Side-chain replacements in a minibinder against a Cetobacterium DUF4402 protein

A loop tryptophan, lying beside a stretch of β-strands with exposed phenylalanines, marks the site studied on the DUF4402 domain-containing protein from an unclassified Cetobacterium. The binder is an 88-residue miniprotein. All structures and effects on binding are computed, and none is measured.

Target sequence: MRKILMLSTLFGVVSLNLLSNEGQSNQAIMQINAKVLKPLTVKADKDLEFGDILPGTFNQAFSSFSLQGESNSKVRITFEGVKSEGDSFRVPLKNGNNSFTILFNCTQINKPGEWITPGNDVIELSDSGKQILNIAASTDVSRDQAPGIYSGNFTLKARYN

Starting binder sequence: MSVLEEIEKVLEELFEIVMTIKFAIKRLKKRRGELEKRGKKPIKKPPNIDDALIEIEEKLKKLEEQEKEFEKLMEEVSKYLKEEEAAQ

Predicted starting complex, target first:
């Protein structure tokens, strides 16, 4: 037999053994992966300004929050400094010992009428990583409300879900 | 201003209009209830309040339909822009 034929036969046997053993290894690869998300930022786009109001009147104001972060992600939001009431949130405005409350509603700009509540508090960022939360606020001021400058605040907190 | 930003501005404006109307409806219903309670006996509701509520609620429904159409338009425009970028 020629040396080339013996070498080809030996090489074929070794190759077959290597192929049959590749799926039955005493080794395993652990793949390690991680994703670093873009920082999540939130801003109030403007103050909620009711302006000059008269006692015994109904008043309204509008604003929004802008969020920026990881594209196509889900974000859980929480309002602090509020008291939940149905689809709305209450916030006190104060001047010393005098106070009155406002109510506000919040929704994603692309889902009007779907109110954010403690039970529905997950929002979506767009392909550009953007979301706008629209705020509509109202108050019905007592005829006996003391004059003065009233103020308050509340906080939006956001985290990746 | 991009087309998406223009649509967002329209949606914001519609939201303010819709909420203004919802606040008006809430006030009218509250006023109607106060007038009924003040009477303490079967008295007629002011006819103009009930008729105004029917008309305003019908108009609100039409505006809410428009909000949904602009929401849908924003989704469609976003899809086109993504597909156009992917094809380039």
């Amino acid at each position: 037999m020629r040396k080339i034929l013996m070498l080809s036969t030996l090489f074929g046997v070794v190759s077959l053994n290597l192929l049959s053993n590749e799926g039955q290894s005493n080794q395993a690869i652990m793949q390690i992966n991680a994703k670093v998300l873009k920082p999540l930022t939130v801003k109030a786009d403007k103050d909620l300004e009711f302006g000059d109001i008269l006692p015994g009147t109904f008043n309204q104001a509008f604003s929004s929050f802008s969020l920026q972060g990881e594209s196509n992600s889900k974000v859980r939001i929480t309002f602090e400094g509020v008291k939940s009431e149905g689809d709305s949130f209450r916030v006190p405005l104060k001047n010393g010992n005098n106070s009155f409350t406002i109510l506000f509603n919040c929704t994603q700009i692309n889902k009007p009428g779907e109110w954010i509540t403690p039970g529905n508090d997950v929002i979506e960022l767009s392909d550009s990583g953007k979301q706008i939360l629209n705020i509509a606020a109202s108050t019905d001021v007592s005829r006996d409300q003391a004059p003065g400058i009233y103020s308050g605040n509340f906080t939006l907190k956001a985290r990746y879900n | 201003m991009s087309v998406l930003e223009e649509i967002e501005k329209v949606l914001e404006e519609l939201f303010e209009i819709v909420m203004t109307i919802k606040f008006a409806i809430k006030r009218l219903k509250k006023r109607r209830g106060e007038l009924e309670k003040r009477g303490k006996k079967p008295i007629k509701k002011p006819p103009n309040i009930d008729d105004a509520l029917i008309e305003i609620e019908e108009k609100l429904k039409k505006l809410e339909e428009q909000e949904k159409e602009f929401e849908k338009l924003m989704e469609e425009v976003s899809k086109y822009l993504k597909e156009e970028e992917a094809a380039q």

The binder's first helix lies along the target's strands, where it also meets that tryptophan, Trp115. Its second helix faces the target's loops around Asn110, Pro112 and Asp127. Every replacement is in the binder, and each variant is built from and compared with the reference, the best design up to that point.

(1) Phe15Pro replaces a first-helix ring that contacts target Thr107, Trp115, Asn134, Ile135 and Ala136. The variant is predicted to perform far worse than the reference. No reliable pose emerges, probably because proline both removes a large buried surface and interrupts the helix's backbone hydrogen bonding.

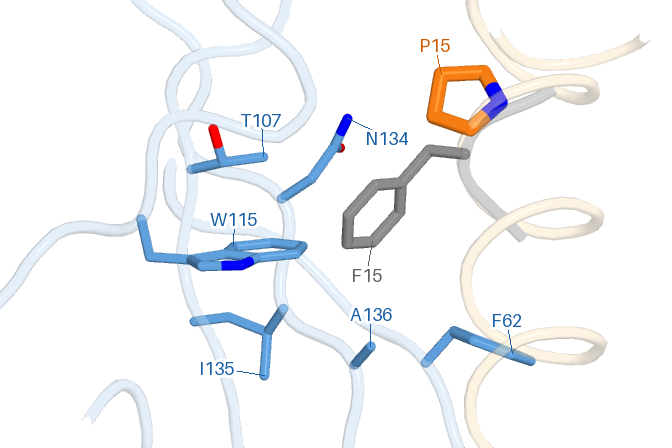
Phe15Pro laid onto the earlier pose near target Thr107, Trp115 and Ala136, with the old side chain gray, the new one orange and target residues blue. Dashes in these pictures mark polar contacts in a single prediction; the text goes by what most predictions agree on, which may be fewer bonds.

(2) Lys82Arg alters a second-helix residue that forms a salt bridge with target Asp127. The model expects improved binding, and the variant becomes the reference. Arg82 gives up the salt bridge and hydrogen-bonds to the backbone of target Asn110. Its longer reach and multiple donor groups may suit this loop better.

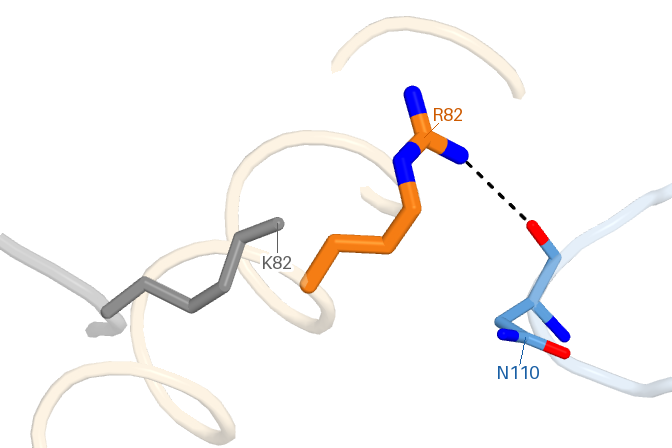
Lys82Arg near target Asn110, with the old binder laid onto the new pose.

(3) Glu85Asp shortens a second-helix side chain that rests against target Ser126. The prediction is reduced binding. Asp85 keeps the charge but has no stable contact, which suggests that it is too short to reach the target.

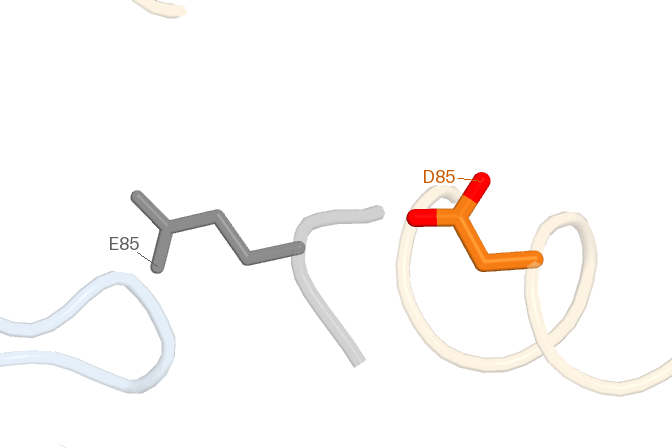
Glu85Asp, with the old binder laid onto the new pose and no target residue close enough to draw.

(4) Phe23Pro removes a first-helix ring lying across target Phe58, Gln60, Phe62, Ala136, Ala137 and Ser138. The variant is expected to fall short of the reference. Pro23 touches only Phe58. Binder Thr20 loses its hydrogen bond to target Gln60, although the Met19 backbone gains one, and binder Lys30 loses its salt bridge to target Asp140. Lost packing and a distorted helix probably both contribute.

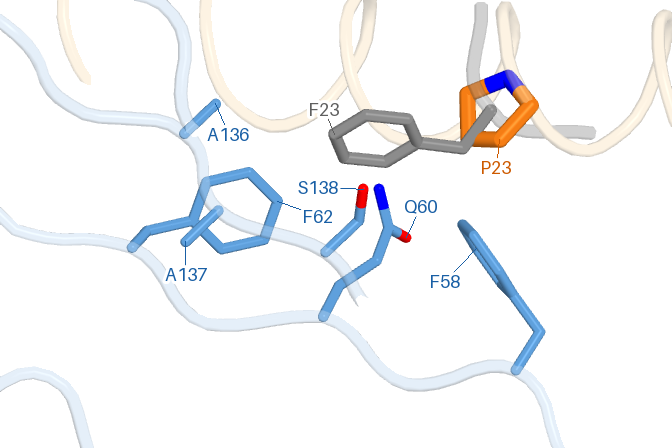
Phe23Pro with target Phe58, Gln60, Phe62 and Ala136 to Ser138.

(5) Arg27Phe replaces a first-helix residue that leans on target Phe58. The computed verdict is essentially no change, and the reference is retained. The binder adopts a different pose, with Phe27 against target Phe62, Asn105, Ala136, Ala137 and Ser138. This is largely the patch that binder Phe23 covered, so the new ring may relocate aromatic packing without adding to it.

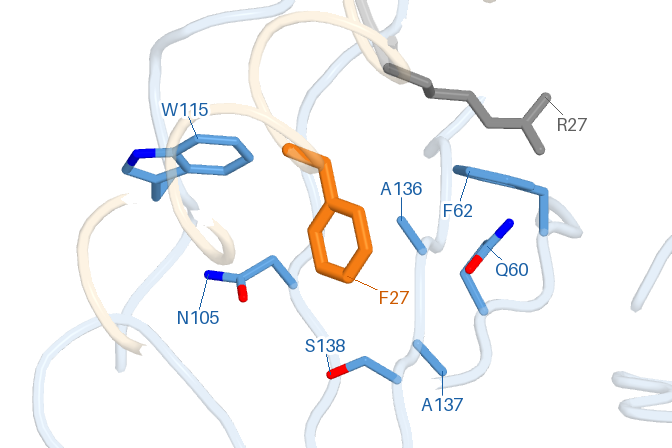
Arg27Phe near target Phe62, Asn105 and Ala136 to Ser138, with the old binder laid onto the new pose.

(6) Glu16His changes a first-helix residue in contact with target Phe62. This variant binds less well in the model. His16 still touches Phe62, so the contacts do not explain the decline, although the lost negative charge may matter.

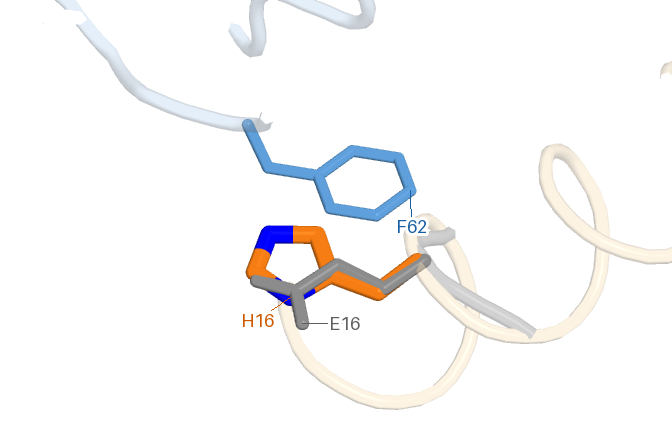
Glu16His beside target Phe62.

(7) Ser78Ala removes a hydroxyl from the second helix, next to target Asn110. The variant is predicted to outperform the reference and takes its place. Ala78 touches both Asn110 and Pro112 of the target, while binder Arg82 gains packing against Asn110 and Glu85 gains a hydrogen bond to it. Alanine favors helices and suits a nonpolar proline ring, so it probably helps seat the helix against the loop.

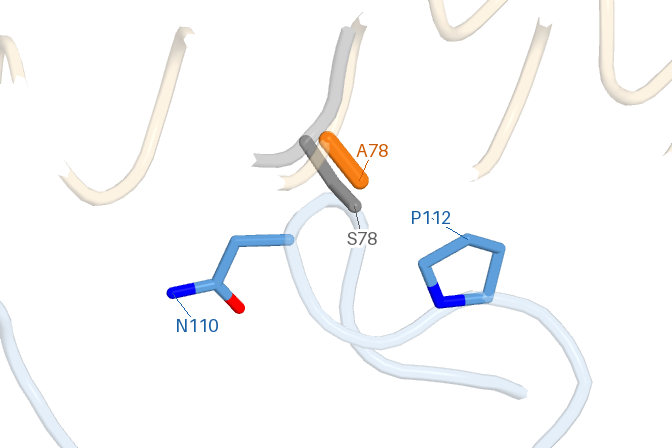
Ser78Ala with target Asn110 and Pro112.

(8) Glu8Asp, Lys30Arg and Glu85Arg are introduced together. Glu8 contacts target Ile109 and Ile132 and pairs with Lys130, Lys30 pairs with target Asp140, and Glu85 hydrogen-bonds to target Asn110. The model expects greatly diminished binding. Arg30 keeps its salt bridge, but Asp8 loses its own, and Arg85 only grazes target Ser126 and Asp127. The two lost polar links are plausible causes, though their effects cannot be separated.

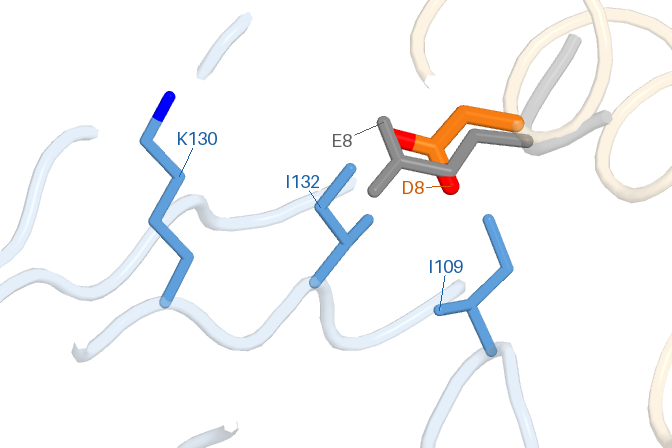
Glu8Asp with target Ile109, Lys130 and Ile132.

(9) Glu12Ile replaces a first-helix residue in marginal contact with target Ser64, Ile109, Ile132 and Asn134. The prediction is a sharp reduction in binding. Ile12 settles against both target isoleucines, but binder Glu8 leaves Ile109, and Met74 and Ala78 leave target Pro112 as Glu67 reaches it. The branched side chain may gain local packing at the cost of shifting both helices.

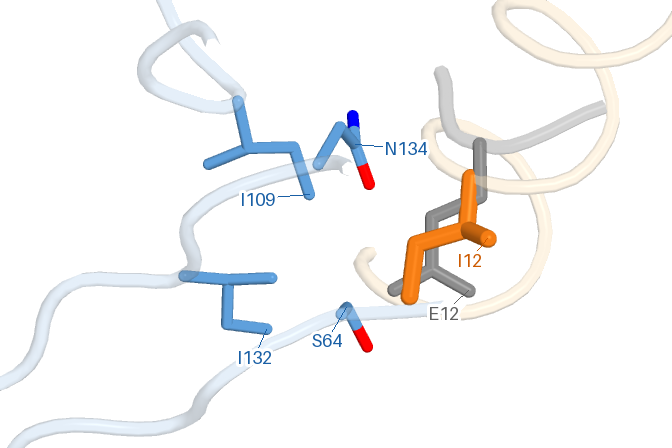
Glu12Ile with target Ser64, Ile109, Ile132 and Asn134.

(10) Leu11Phe, Phe15Ile and Glu85Asp alter residues that contact, respectively, target Ile109, the patch around Trp115, and Asn110 and Ser126. The variant is expected to fall far short of the reference. The model cannot place it with confidence, so no new contacts can be assigned. Glu85Asp was already unfavorable alone, but the share of each replacement here is unknown.

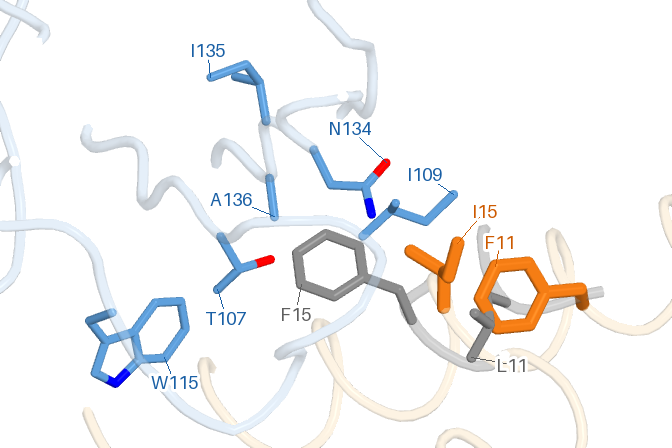
Phe15Ile and Leu11Phe near target Thr107, Ile109, Trp115 and Asn134.

(11) Glu16Lys reverses the charge of the residue beside target Phe62. The computed verdict is severe impairment. Lys16 retains that contact but lies close to target Lys46. The second helix also rearranges, with binder Met74 and Ala78 leaving target Pro112 and Leu81 leaving Asn110. Repulsion between the lysines may contribute, although the weakened hold on the loop could matter as much.

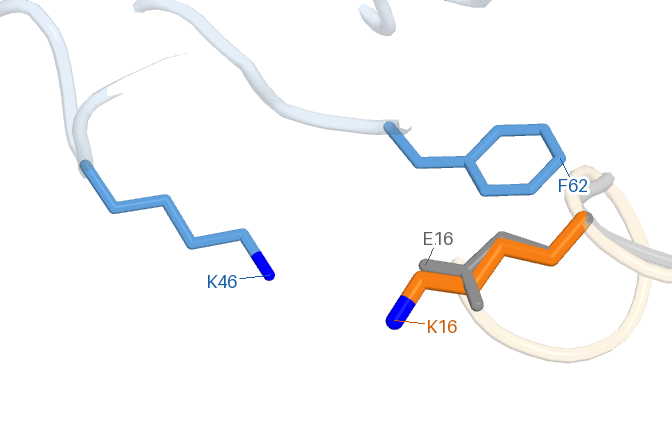
Glu16Lys with target Lys46 and Phe62.

(12) Leu11Phe, now alone, enlarges the first-helix residue that touches target Ile109. This variant binds much less well in the model. Phe11 reaches target Pro112 as well as Ile109, and binder Leu81 also meets Ile109, but Glu85 loses its hydrogen bond to target Asn110. The ring may be too bulky for the space beside this loop.

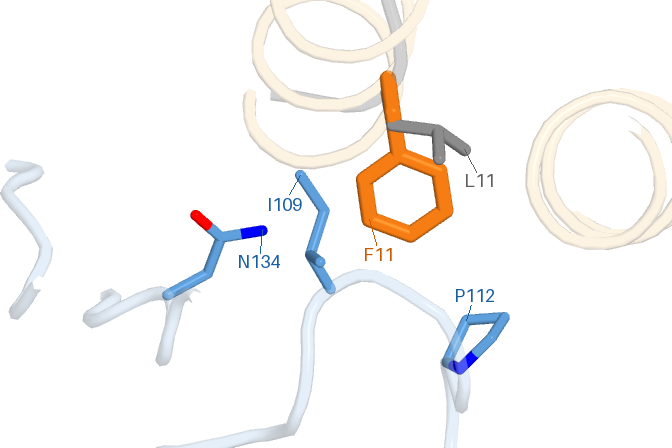
Leu11Phe with target Ile109, Pro112 and Asn134.

(13) Lys45Gly changes a binder loop residue with no persistent target contact. Predicted performance is worse than that of the reference. Gly45 makes no contact either, yet binder Met74, Ala78 and Leu81 lose their contacts with target Pro112 and Asn110, and Glu67 and Glu71 meet Pro112 instead. A more flexible loop may alter how the helices sit, but the link is indirect.

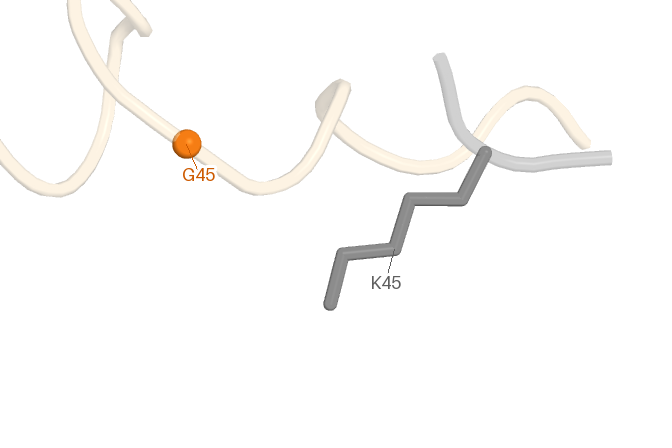
Lys45Gly, with the old binder laid onto the new pose and no target residue close enough to draw.

(14) Glu16Lys, Ile43Asn and Glu75Gln are combined. Glu16 touches target Phe62, Ile43 is a loop residue with no stable target contact, and Glu75 on the second helix just brushes target Pro112. The model expects improved binding, and all three replacements enter the reference. Gln75 hydrogen-bonds to the Pro112 backbone, which its amide can do as a donor and a charged glutamate cannot. Binder Arg82 gains contact with target Lys111, Phe15 loses Ile135, and Asn43 makes no stable contact. Lys16 again lies near target Lys46, so that proximity is not prohibitive. A firmer hold on the loop may offset it, but neither Gln75 nor Asn43 is tested alone.

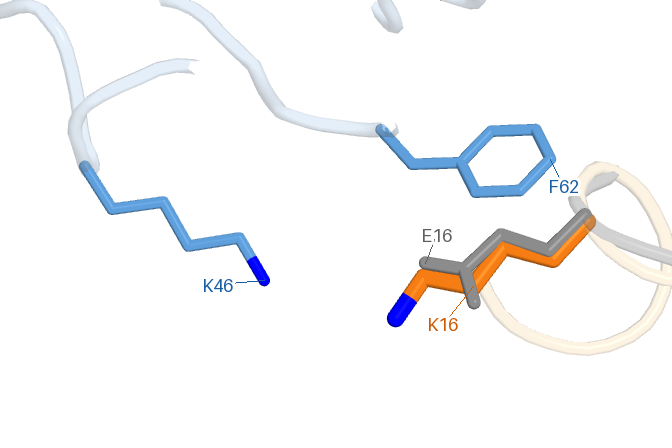
Glu16Lys with target Lys46 and Phe62.

(15) Thr20Gln, Phe23Leu and Met74Leu replace, respectively, the hydrogen-bond partner of target Gln60, the ring spanning Phe58 to Ser138, and a contact with Pro112. The prediction is reduced binding. Leu74 still touches Pro112, but Gln20 trades its hydrogen bond for contact with target Phe62, and Leu23 reaches only Phe58 and Gln60. New hydrogen bonds from the binder's Met19 backbone to Gln60 and from Arg27 to the Phe58 backbone apparently do not compensate. Poorer coverage of the strands is a likely, though unisolated, cause.

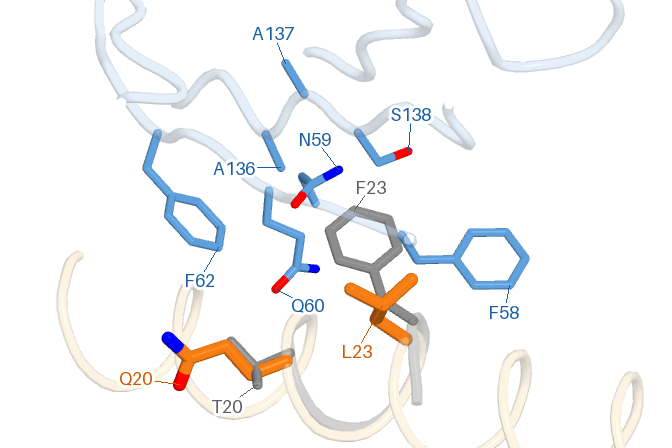
Phe23Leu and Thr20Gln near target Phe58, Gln60, Phe62 and Ala136 to Ser138.

(16) Glu5Pro, Lys16Leu and Phe23Tyr alter three first-helix residues. Glu5 grazes target Lys130, Lys16 lies by Phe62 and Lys46, and Phe23 covers the strand patch. The variant is expected to fall short of the reference. Tyr23 keeps the ring contacts and hydrogen-bonds to the backbone of target Ala136 and Ala137, Leu16 keeps Phe62 without the charge clash, and Pro5 has no stable contact. These contacts do not account for the result. Proline may disturb the helix, or burying the tyrosine hydroxyl may be costly.

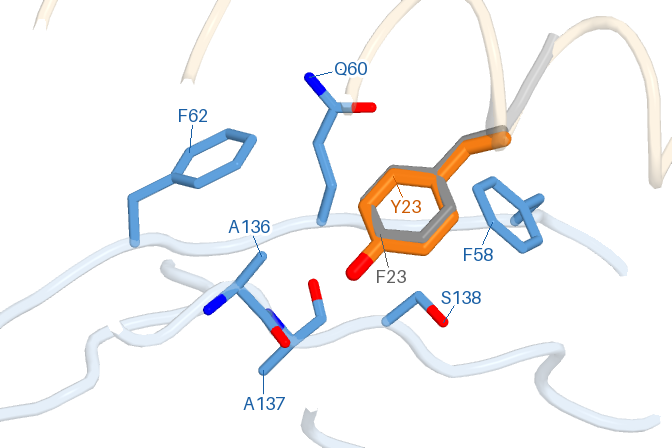
Phe23Tyr with target Phe58, Gln60, Phe62 and Ala136 to Ser138.

(17) Leu11Ile, Glu12Asp and Arg82Ala change two residues near target Ile109 and the arginine that engages target Asn110 and Lys111. The computed verdict is severe impairment. Ile11 keeps Ile109 and Asp12 only skims target Asn134, while Ala82 loses hold of the target. Binder Glu85 also loses its hydrogen bond to Asn110, and Phe23 leaves target Phe62. Releasing the Asn110 loop is a plausible cause, but the other two replacements may contribute.

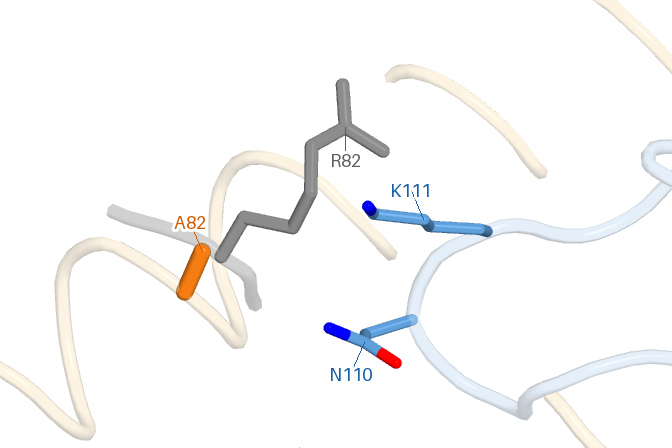
Arg82Ala with target Asn110 and Lys111.

(18) Phe15Ile, now alone, replaces the ring that contacts target Thr107, Trp115, Asn134 and Ala136. This variant binds less well in the model. Ile15 touches only Pro112 and Asn134, and binder Arg82 loses target Lys111. Hydrophobicity alone seems insufficient here, since the smaller branched side chain no longer reaches Trp115.

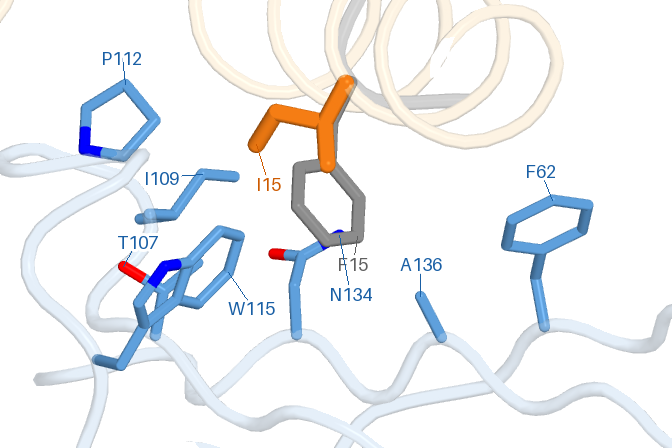
Phe15Ile near target Thr107, Pro112, Trp115, Asn134 and Ala136.

The best design overall is variant 14, which carries Glu16Lys, Ile43Asn, Glu75Gln, Ser78Ala and Lys82Arg. It is predicted to bind far better than the starting design, with a confidently modelled interface.

Final binder sequence: MSVLEEIEKVLEELFKIVMTIKFAIKRLKKRRGELEKRGKKPNKKPPNIDDALIEIEEKLKKLEEQEKEFEKLMQEVAKYLREEEAAQ

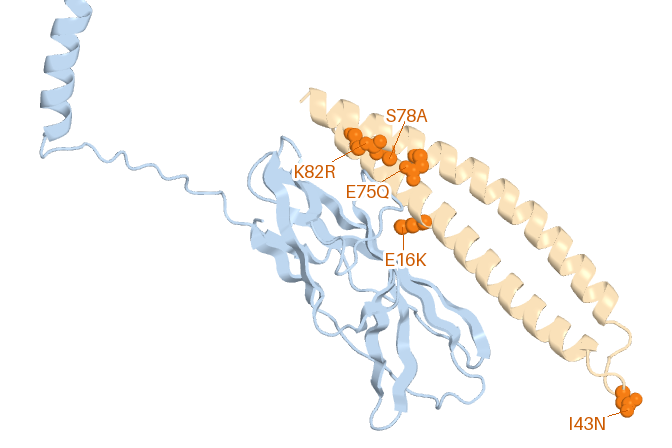
The final complex, with the target pale blue, the binder pale orange and side chains that differ from the start shown as orange spheres.

On the target's strands, the predictions favor two phenylalanines from the binder's first helix: position 15 against Trp115 and Ala136, and position 23 across Phe58, Gln60 and Phe62. Binder Met19 lies between them, and leucine at 11 suits target Ile109 better than phenylalanine does. The favored design also keeps binder Glu8 paired with target Lys130, Thr20 with Gln60 and Lys30 with Asp140, although none is varied alone.

At the target loop from Asn110 to Pro112, the predictions favor a small nonpolar residue at binder position 78 and long polar side chains around it: arginine at 82, glutamate at 85 and, less certainly, glutamine at 75. They disfavor proline or smaller aliphatic residues in place of either phenylalanine, isoleucine at 12, aspartate at 85 and glycine at 45. Lysine at 16 is favored only together with Asn43 and Gln75. Added contacts on the first helix are not expected to help when they loosen the second helix's hold on this loop.